Side-chain replacements in a minibinder for RecU

The target, Holliday junction resolvase RecU: MSTWNSRGLRGSTLEDLVNRTNEQYREKGLALVQKIPTPITPVRMDKDSRHITLAYFDQRSTVDYIGAVQGIPVCFDAKECSAQTFPLANIHPHQVKFMEDFEKQNGVAFFLIFFSYLNEFYYLTFRELMGFWKRMEEGGRKSFRKEELTEEFYLPKKGGVLVPYLEGIKLDLERR

The starting 63-residue minibinder: NLMKRQAKLHRKYLRAAKRGKEPGLRVLKERLRVLEESGEDTPTVRFMKIILKIDIEELEEEM

Co-folded model of the target and the binder:
Amino acid sequence: MSTWNSRGLRGSTLEDLVNRTNEQYREKGLALVQKIPTPITPVRMDKDSRHITLAYFDQRSTVDYIGAVQGIPVCFDAKECSAQTFPLANIHPHQVKFMEDFEKQNGVAFFLIFFSYLNEFYYLTFRELMGFWKRMEEGGRKSFRKEELTEEFYLPKKGGVLVPYLEGIKLDLERR
Amino acid sequence: NLMKRQAKLHRKYLRAAKRGKEPGLRVLKERLRVLEESGEDTPTVRFMKIILKIDIEELEEEM
């Protein structure tokens, strides 16, 4: 539905929507989730201005967001998809390994997929991702299609929270 | 177990909500009641109670 939610999303990046959602959750006392800055390795710094003048991106980057929801550790990445097929190349293997280790610590790992052409958010559980990932590792498709996804994990369109991923976490926990 | 029961009640909610807001609300209240009566005090149960209370409140305001 292209309503006031769609107008509230106008001109906003996916990152901005998630950051604003995290602020809403913090204000309400529901969750504390922080964006992890893109890791860099500084090579040179101008000591007069204290600016980094040369750096490279650190390949040990893991997840974009990490925090706690009522005593439950959570972590996730947000990905945008402009097509009906999501390429698994958009997900780095070390992210998958980190999320696996995170869930071994009784945390909840997931992806938020924004299907931009439909203005829809999908909560992709780590279990569902691993199904597609193992299929790829065994010689199958290096992608998944939107039609393969689980209908219940599309996030509801509510006016109170921009990206209501706590609803996704609730469903995720029920199914474990 | 309690989470399996909650998963079943979620599917019941989806069917009830298609019939209208009041049938859906009754199922949400049933879900909350089951959690409250369980006596379980884990982070998962506390979180679920909080989200269900919010969902109930929001639906009641729409009615």

The site centred on a helical stretch of RecU, where Leu166, Ile169, Leu171 and Leu173 lay among the charged Glu167, Lys170, Glu174 and Arg175. Nearby were the target's Val69 to Ile72 segment, Leu30 and Lys158. All structures and binding outcomes here were computed rather than measured. Each variant was made from the incumbent, the best design up to that point.

M3F/T44S/M48F sent predicted binding sharply downward. The binder's Phe48 kept methionine's contacts with target Lys170 and Glu174 and added Leu173, but Phe3 and Ser44 only grazed residues their predecessors had rested against. No single replacement could be blamed.

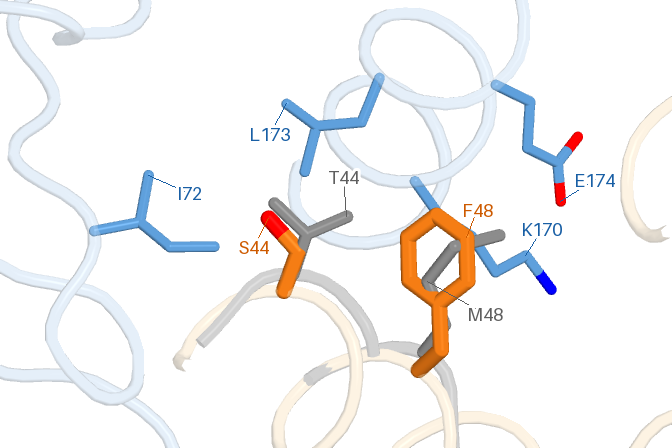
M48F and T44S by target Ile72, Lys170, Leu173 and Glu174, with old side chains gray, new ones orange and target residues blue. Here and below, any dashes link polar atoms that lie close in one sampled model; the text counts only contacts that most of the models share.

Versus the incumbent, Q6R/L14R was predicted to be much the weaker binder. Arg6 lost glutamine's contact with target Glu174. Arg14 added a salt bridge to target Glu152, which leucine had merely leaned on, but brought positive charge near target Arg175, perhaps offsetting that gain.

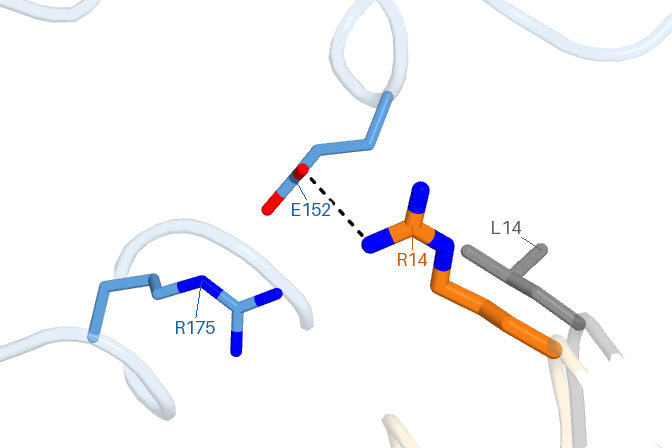
L14R by target Glu152 and Arg175.

Modelled binding under A7G/F47M was severely impaired, and the binder could not be placed reliably. Its Phe47, on helix 3, had nestled among target Val69, Gln70, Ile72, Leu166, Ile169, Lys170 and Leu173. Methionine may have filled this largely hydrophobic pocket poorly, while glycine may have loosened helix 1.

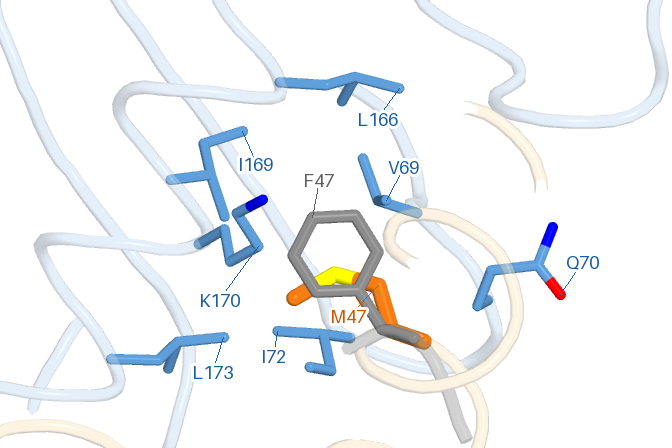
F47M among target Val69, Gln70, Ile72, Leu166, Ile169, Lys170 and Leu173.

With P43G/I51V/E58K, predicted binding fell steeply, leaving no trustworthy pose. The binder's Ile51 had touched target Leu166 and Lys170, and Glu58 had paired with target Lys158. A shorter side chain and a reversed charge were both plausible costs, as was the flexibility of Gly43.

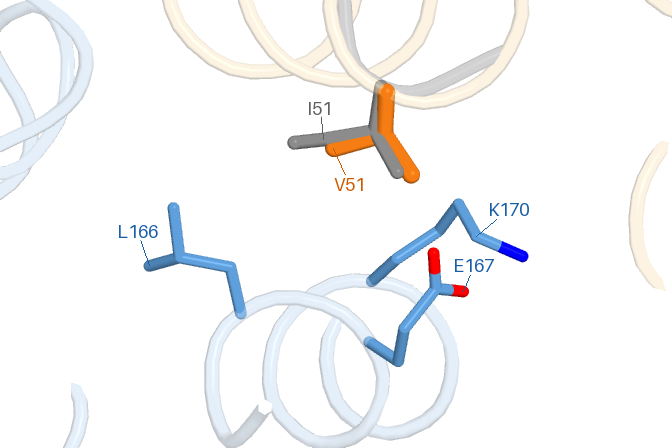
I51V, laid onto the earlier design's pose, by target Leu166, Glu167 and Lys170.

H10S/I51M was predicted to be the stronger binder and became the incumbent. Ser10 traded histidine's contact with target Leu171 for a hydrogen bond to Glu174. The longer, unbranched Met51 still met target Leu166 and Lys170 and also reached Glu167. Either replacement could have supplied the gain.

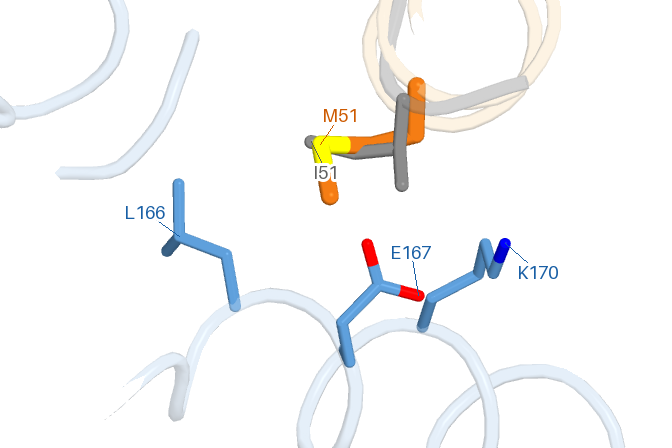
I51M by target Leu166, Glu167 and Lys170.

Computed binding improved under I50N, which was carried forward. Isoleucine had simply rested against target Gln70, whereas asparagine kept that contact and added a hydrogen bond, plausibly a better match for glutamine's polar character.

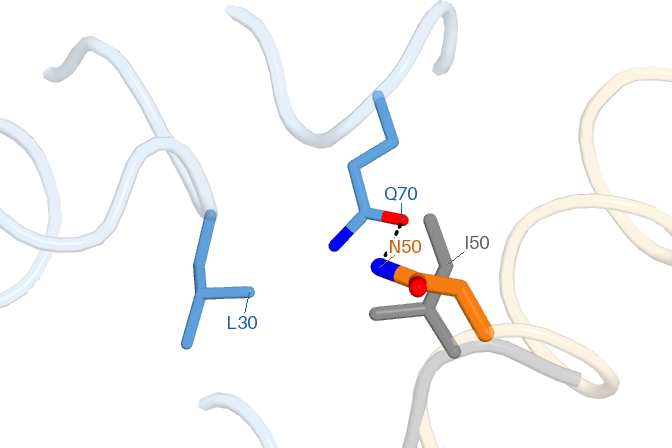
I50N by target Leu30 and Gln70.

F47I drove predicted binding far down, and no dependable complex emerged. As a lone replacement, it showed that hydrophobicity was not enough at binder position 47. The pocket between target Ile72, Ile169 and Leu173 seemed to need the ring's size or flat shape.

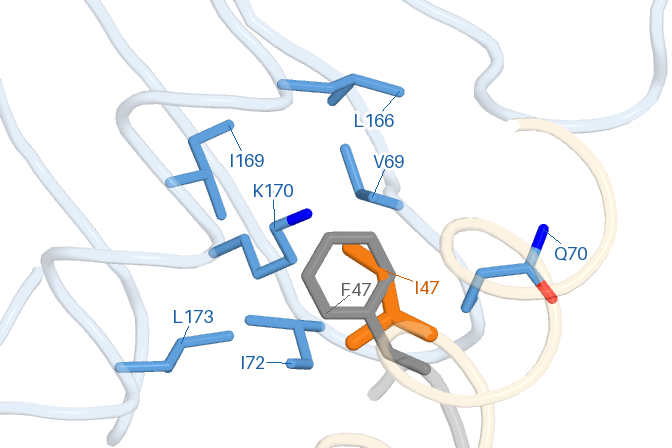
F47I among target Val69, Gln70, Ile72, Leu166, Ile169, Lys170 and Leu173.

Against the incumbent, R11N/M48E was expected to bind far more weakly. Asn11 gave up arginine's salt bridge to target Glu152. The binder's Met48 had lain across target Lys170, Leu173 and Glu174, but glutamate lost that packing and put a negative charge beside Glu174. The binder shifted, possibly through repulsion.

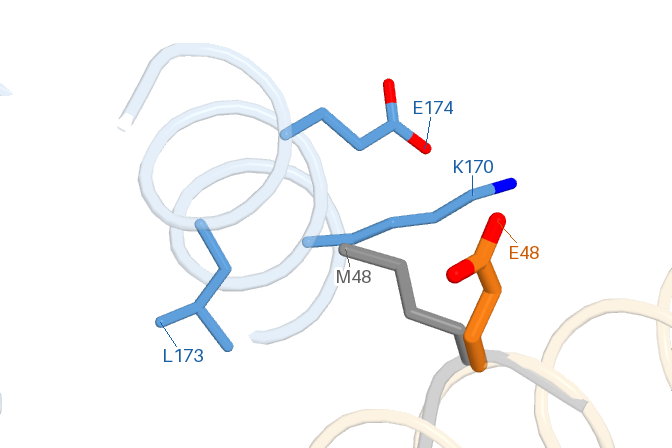
M48E by target Lys170, Leu173 and Glu174.

Predicted binding suffered badly under A7L/N50D. Leu7 leaned on target Arg175, where alanine had met Glu174. Asp50 stayed against target Gln70 but lost the hydrogen bond, perhaps because aspartate's side chain lacks asparagine's donor group. The two effects could not be separated.

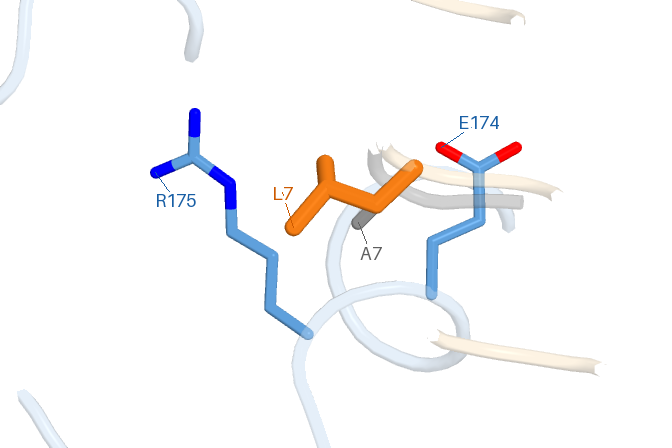
A7L by target Glu174 and Arg175.

Q6I/L14S/R31Y moved predicted binding upward and became the incumbent. On helix 2, Tyr31 exchanged arginine's salt bridge to target Glu174 for a hydrogen bond and packing. Ile6 settled against the same glutamate, which glutamine had only brushed, while position 14 stayed peripheral. The binder's Ser10 also gained a hydrogen bond to target Arg175. A snugger fit around Glu174 may have outweighed the lost charge pair.

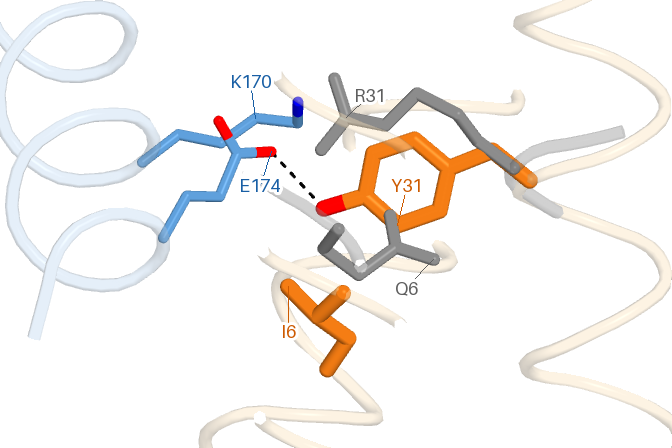
R31Y and Q6I by target Lys170 and Glu174.

K12E/N50I/D55E was modelled as about the incumbent's equal and was not kept. Binder position 12 stayed off the interface, and Glu55 retained the salt bridge to target Lys158, though binder Glu58 lost its own. Ile50 gave up the hydrogen bond to target Gln70, a loss perhaps balanced by added packing from the binder's Phe47 and Met51.

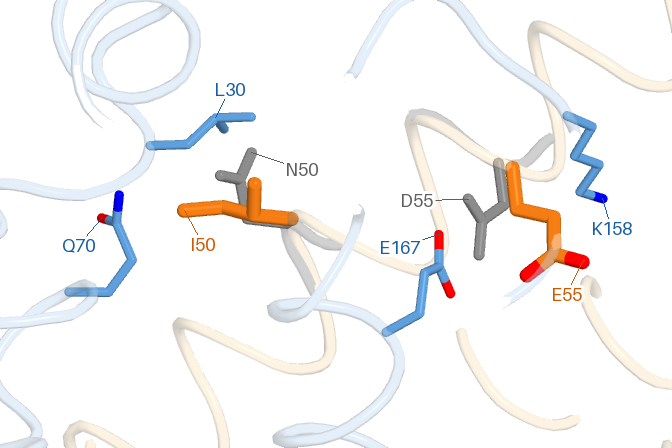
N50I and D55E by target Leu30, Gln70, Lys158 and Glu167.

Predicted binding was roughly preserved under D55E alone, so the incumbent stayed. Binder positions 55 and 58 both lost their salt bridges to target Lys158, suggesting that these pairs contributed little.

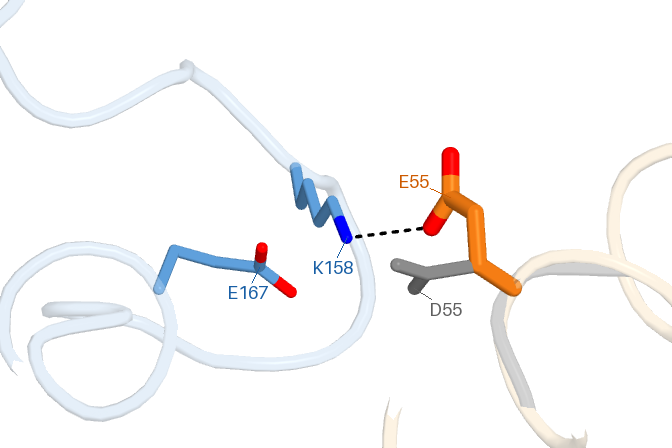
D55E by target Lys158 and Glu167.

For T44W/F47V/N50S, computed binding dropped sharply. Trp44 gripped target Lys170, Leu173 and Glu174 where threonine had made only light contact, but Val47 merely skimmed the pocket and Ser50 lost the hydrogen bond to target Gln70. The binder shifted, and its Ile6 and Ser10 let go of target Glu174. New bulk nearby apparently could not make up for these losses.

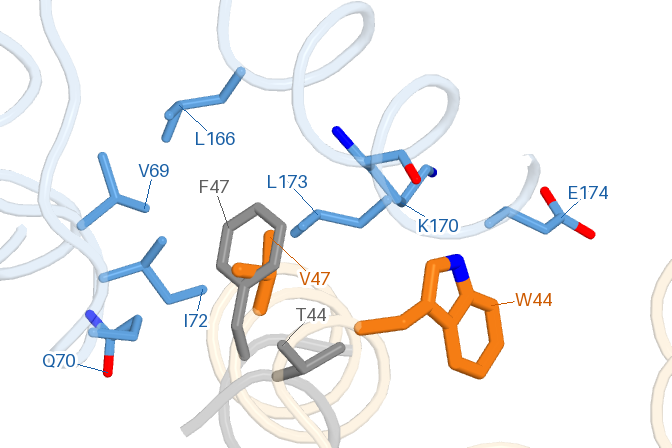
F47V and T44W by target Val69, Gln70, Ile72, Leu166, Lys170, Leu173 and Glu174.

M3Q was predicted to bind about as well as the incumbent and was not retained. Methionine had grazed target Leu173, whereas glutamine hydrogen-bonded to the backbone of target Leu173 and Arg176. The contacts did not explain why this brought no gain.

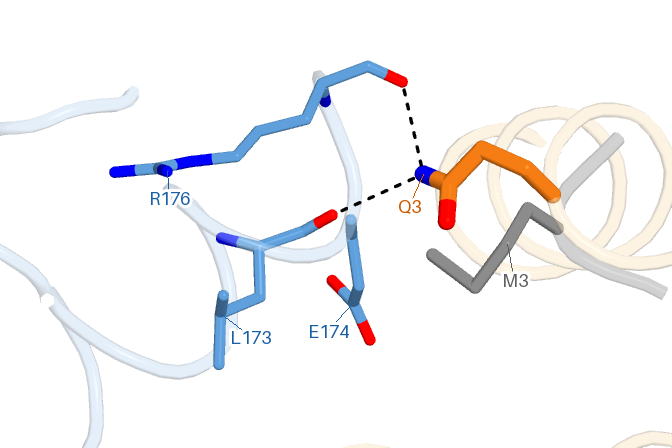
M3Q by target Leu173, Glu174 and Arg176.

Modelled binding was greatly impaired under R11E/Y31W/P43Y. Trp31 still touched target Glu174 but lacked tyrosine's hydrogen bond, one possible cause. Despite its complementary charge, Glu11 hardly reached target Arg175, which arginine had lain against. Tyr43, like proline, contacted target Gly71.

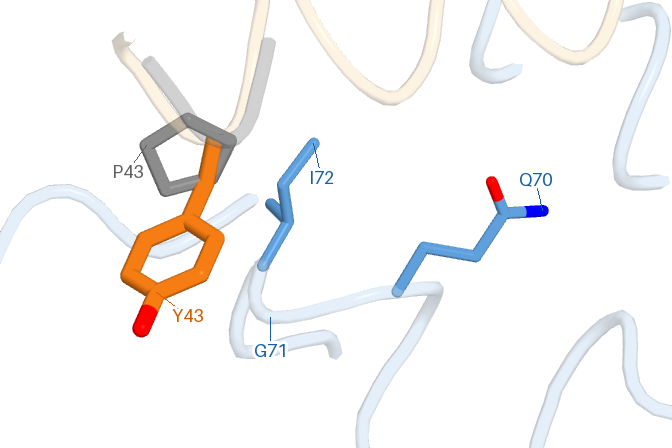
P43Y by target Gln70, Gly71 and Ile72.

A7H left predicted binding essentially level and was not adopted. Histidine, like alanine, only brushed target Glu174 and Arg175, so its extra bulk seemed to find little use.

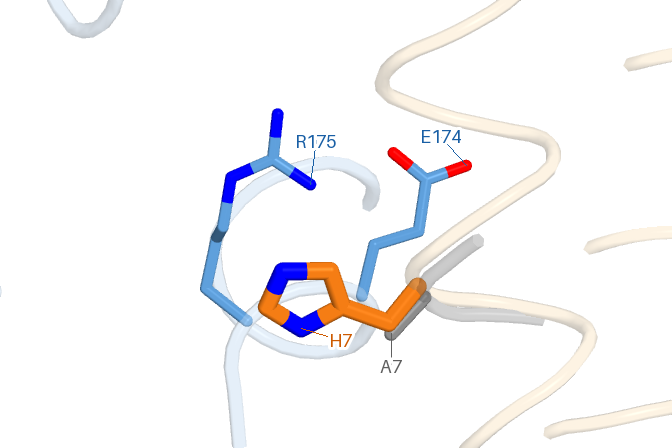
A7H by target Glu174 and Arg175.

Compared with the incumbent, I6M/T44S/M48S was a far weaker binder in the prediction, with no reliable placement. The binder's Ile6 had touched target Glu174, and Met48 had covered target Lys170, Leu173 and Glu174. Serine was probably too small and polar to cover that surface, though the other replacements may have contributed.

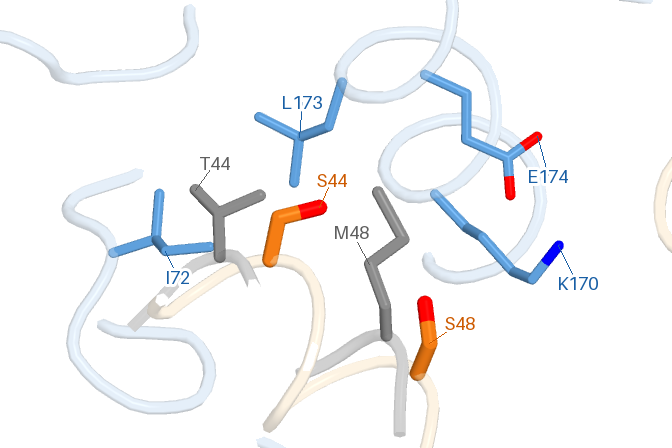
M48S and T44S by target Ile72, Lys170, Leu173 and Glu174.

Expected binding was impaired under R11S/Y31G. Neither new residue held a lasting contact, so arginine's packing against target Arg175 and tyrosine's hold on target Glu174 both vanished. The binder's Ser10 also lost its hydrogen bond to Arg175, suggesting that these contacts supported one another.

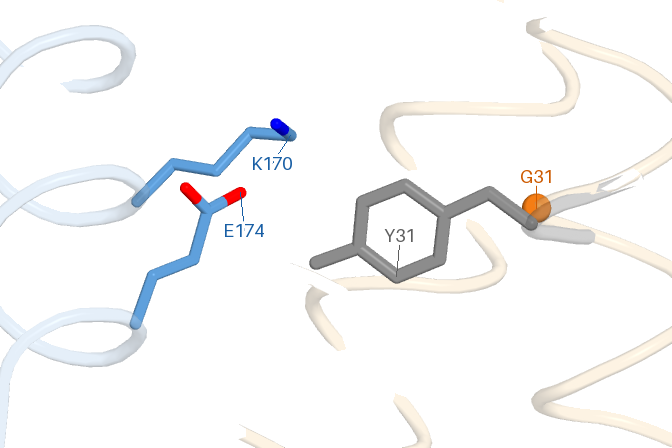
Y31G by target Lys170 and Glu174.

S10F/Y31W took predicted binding steeply downward. Phe10 rested on target Leu171 in place of serine's hydrogen bonds to Glu174 and Arg175, and Trp31 again met target Glu174 without a hydrogen bond. Larger rings seemed a poor exchange for hydroxyl groups at this charged patch.

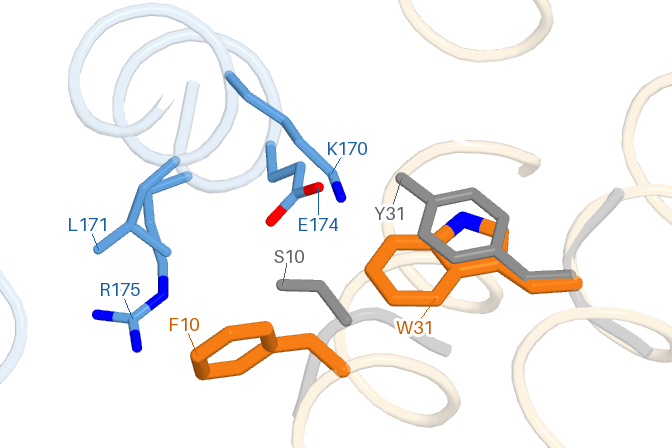
S10F and Y31W by target Lys170, Leu171, Glu174 and Arg175.

The best design overall carried Q6I/H10S/L14S/R31Y/I50N/I51M. It had a confidently modelled interface and was predicted to bind far better than the start.

Its sequence: NLMKRIAKLSRKYSRAAKRGKEPGLRVLKEYLRVLEESGEDTPTVRFMKNMLKIDIEELEEEM

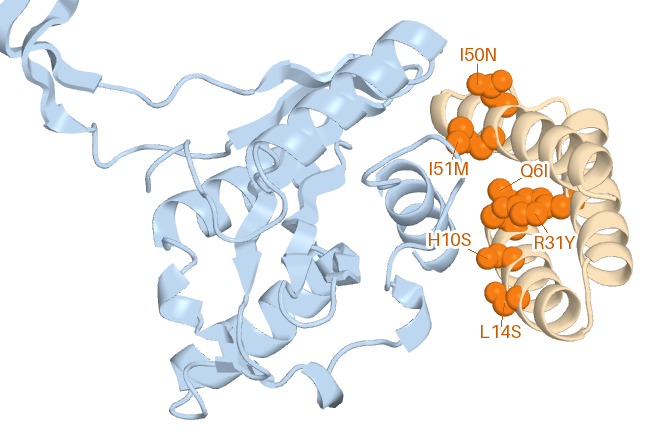
The final complex, with the target pale blue, the binder pale orange and side chains that differ from the start as orange spheres.

The predictions favored a hydrophobic centre on the binder's helix 3: Phe47 in the pocket by target Ile72, Ile169 and Leu173, Met48 across target Lys170, Leu173 and Glu174, and Met51 against target Leu166. Binder Asn50 helped, apparently by hydrogen-bonding to target Gln70, although one combined variant did about as well without it. Around target Glu174, the favored arrangement was hydroxyl groups from binder Ser10 and Tyr31 with nonpolar contact from Ile6, though these residues, like Met51, arrived in combinations.

The clearest thing to avoid was a smaller, nonaromatic residue at binder position 47. The predictions also disfavored combined variants that replaced Met48, removed the hydroxyls at 10 or 31, or put aspartate at 50. Extra hydrogen bonds from position 3 and the salt bridges to target Lys158 appeared to matter little.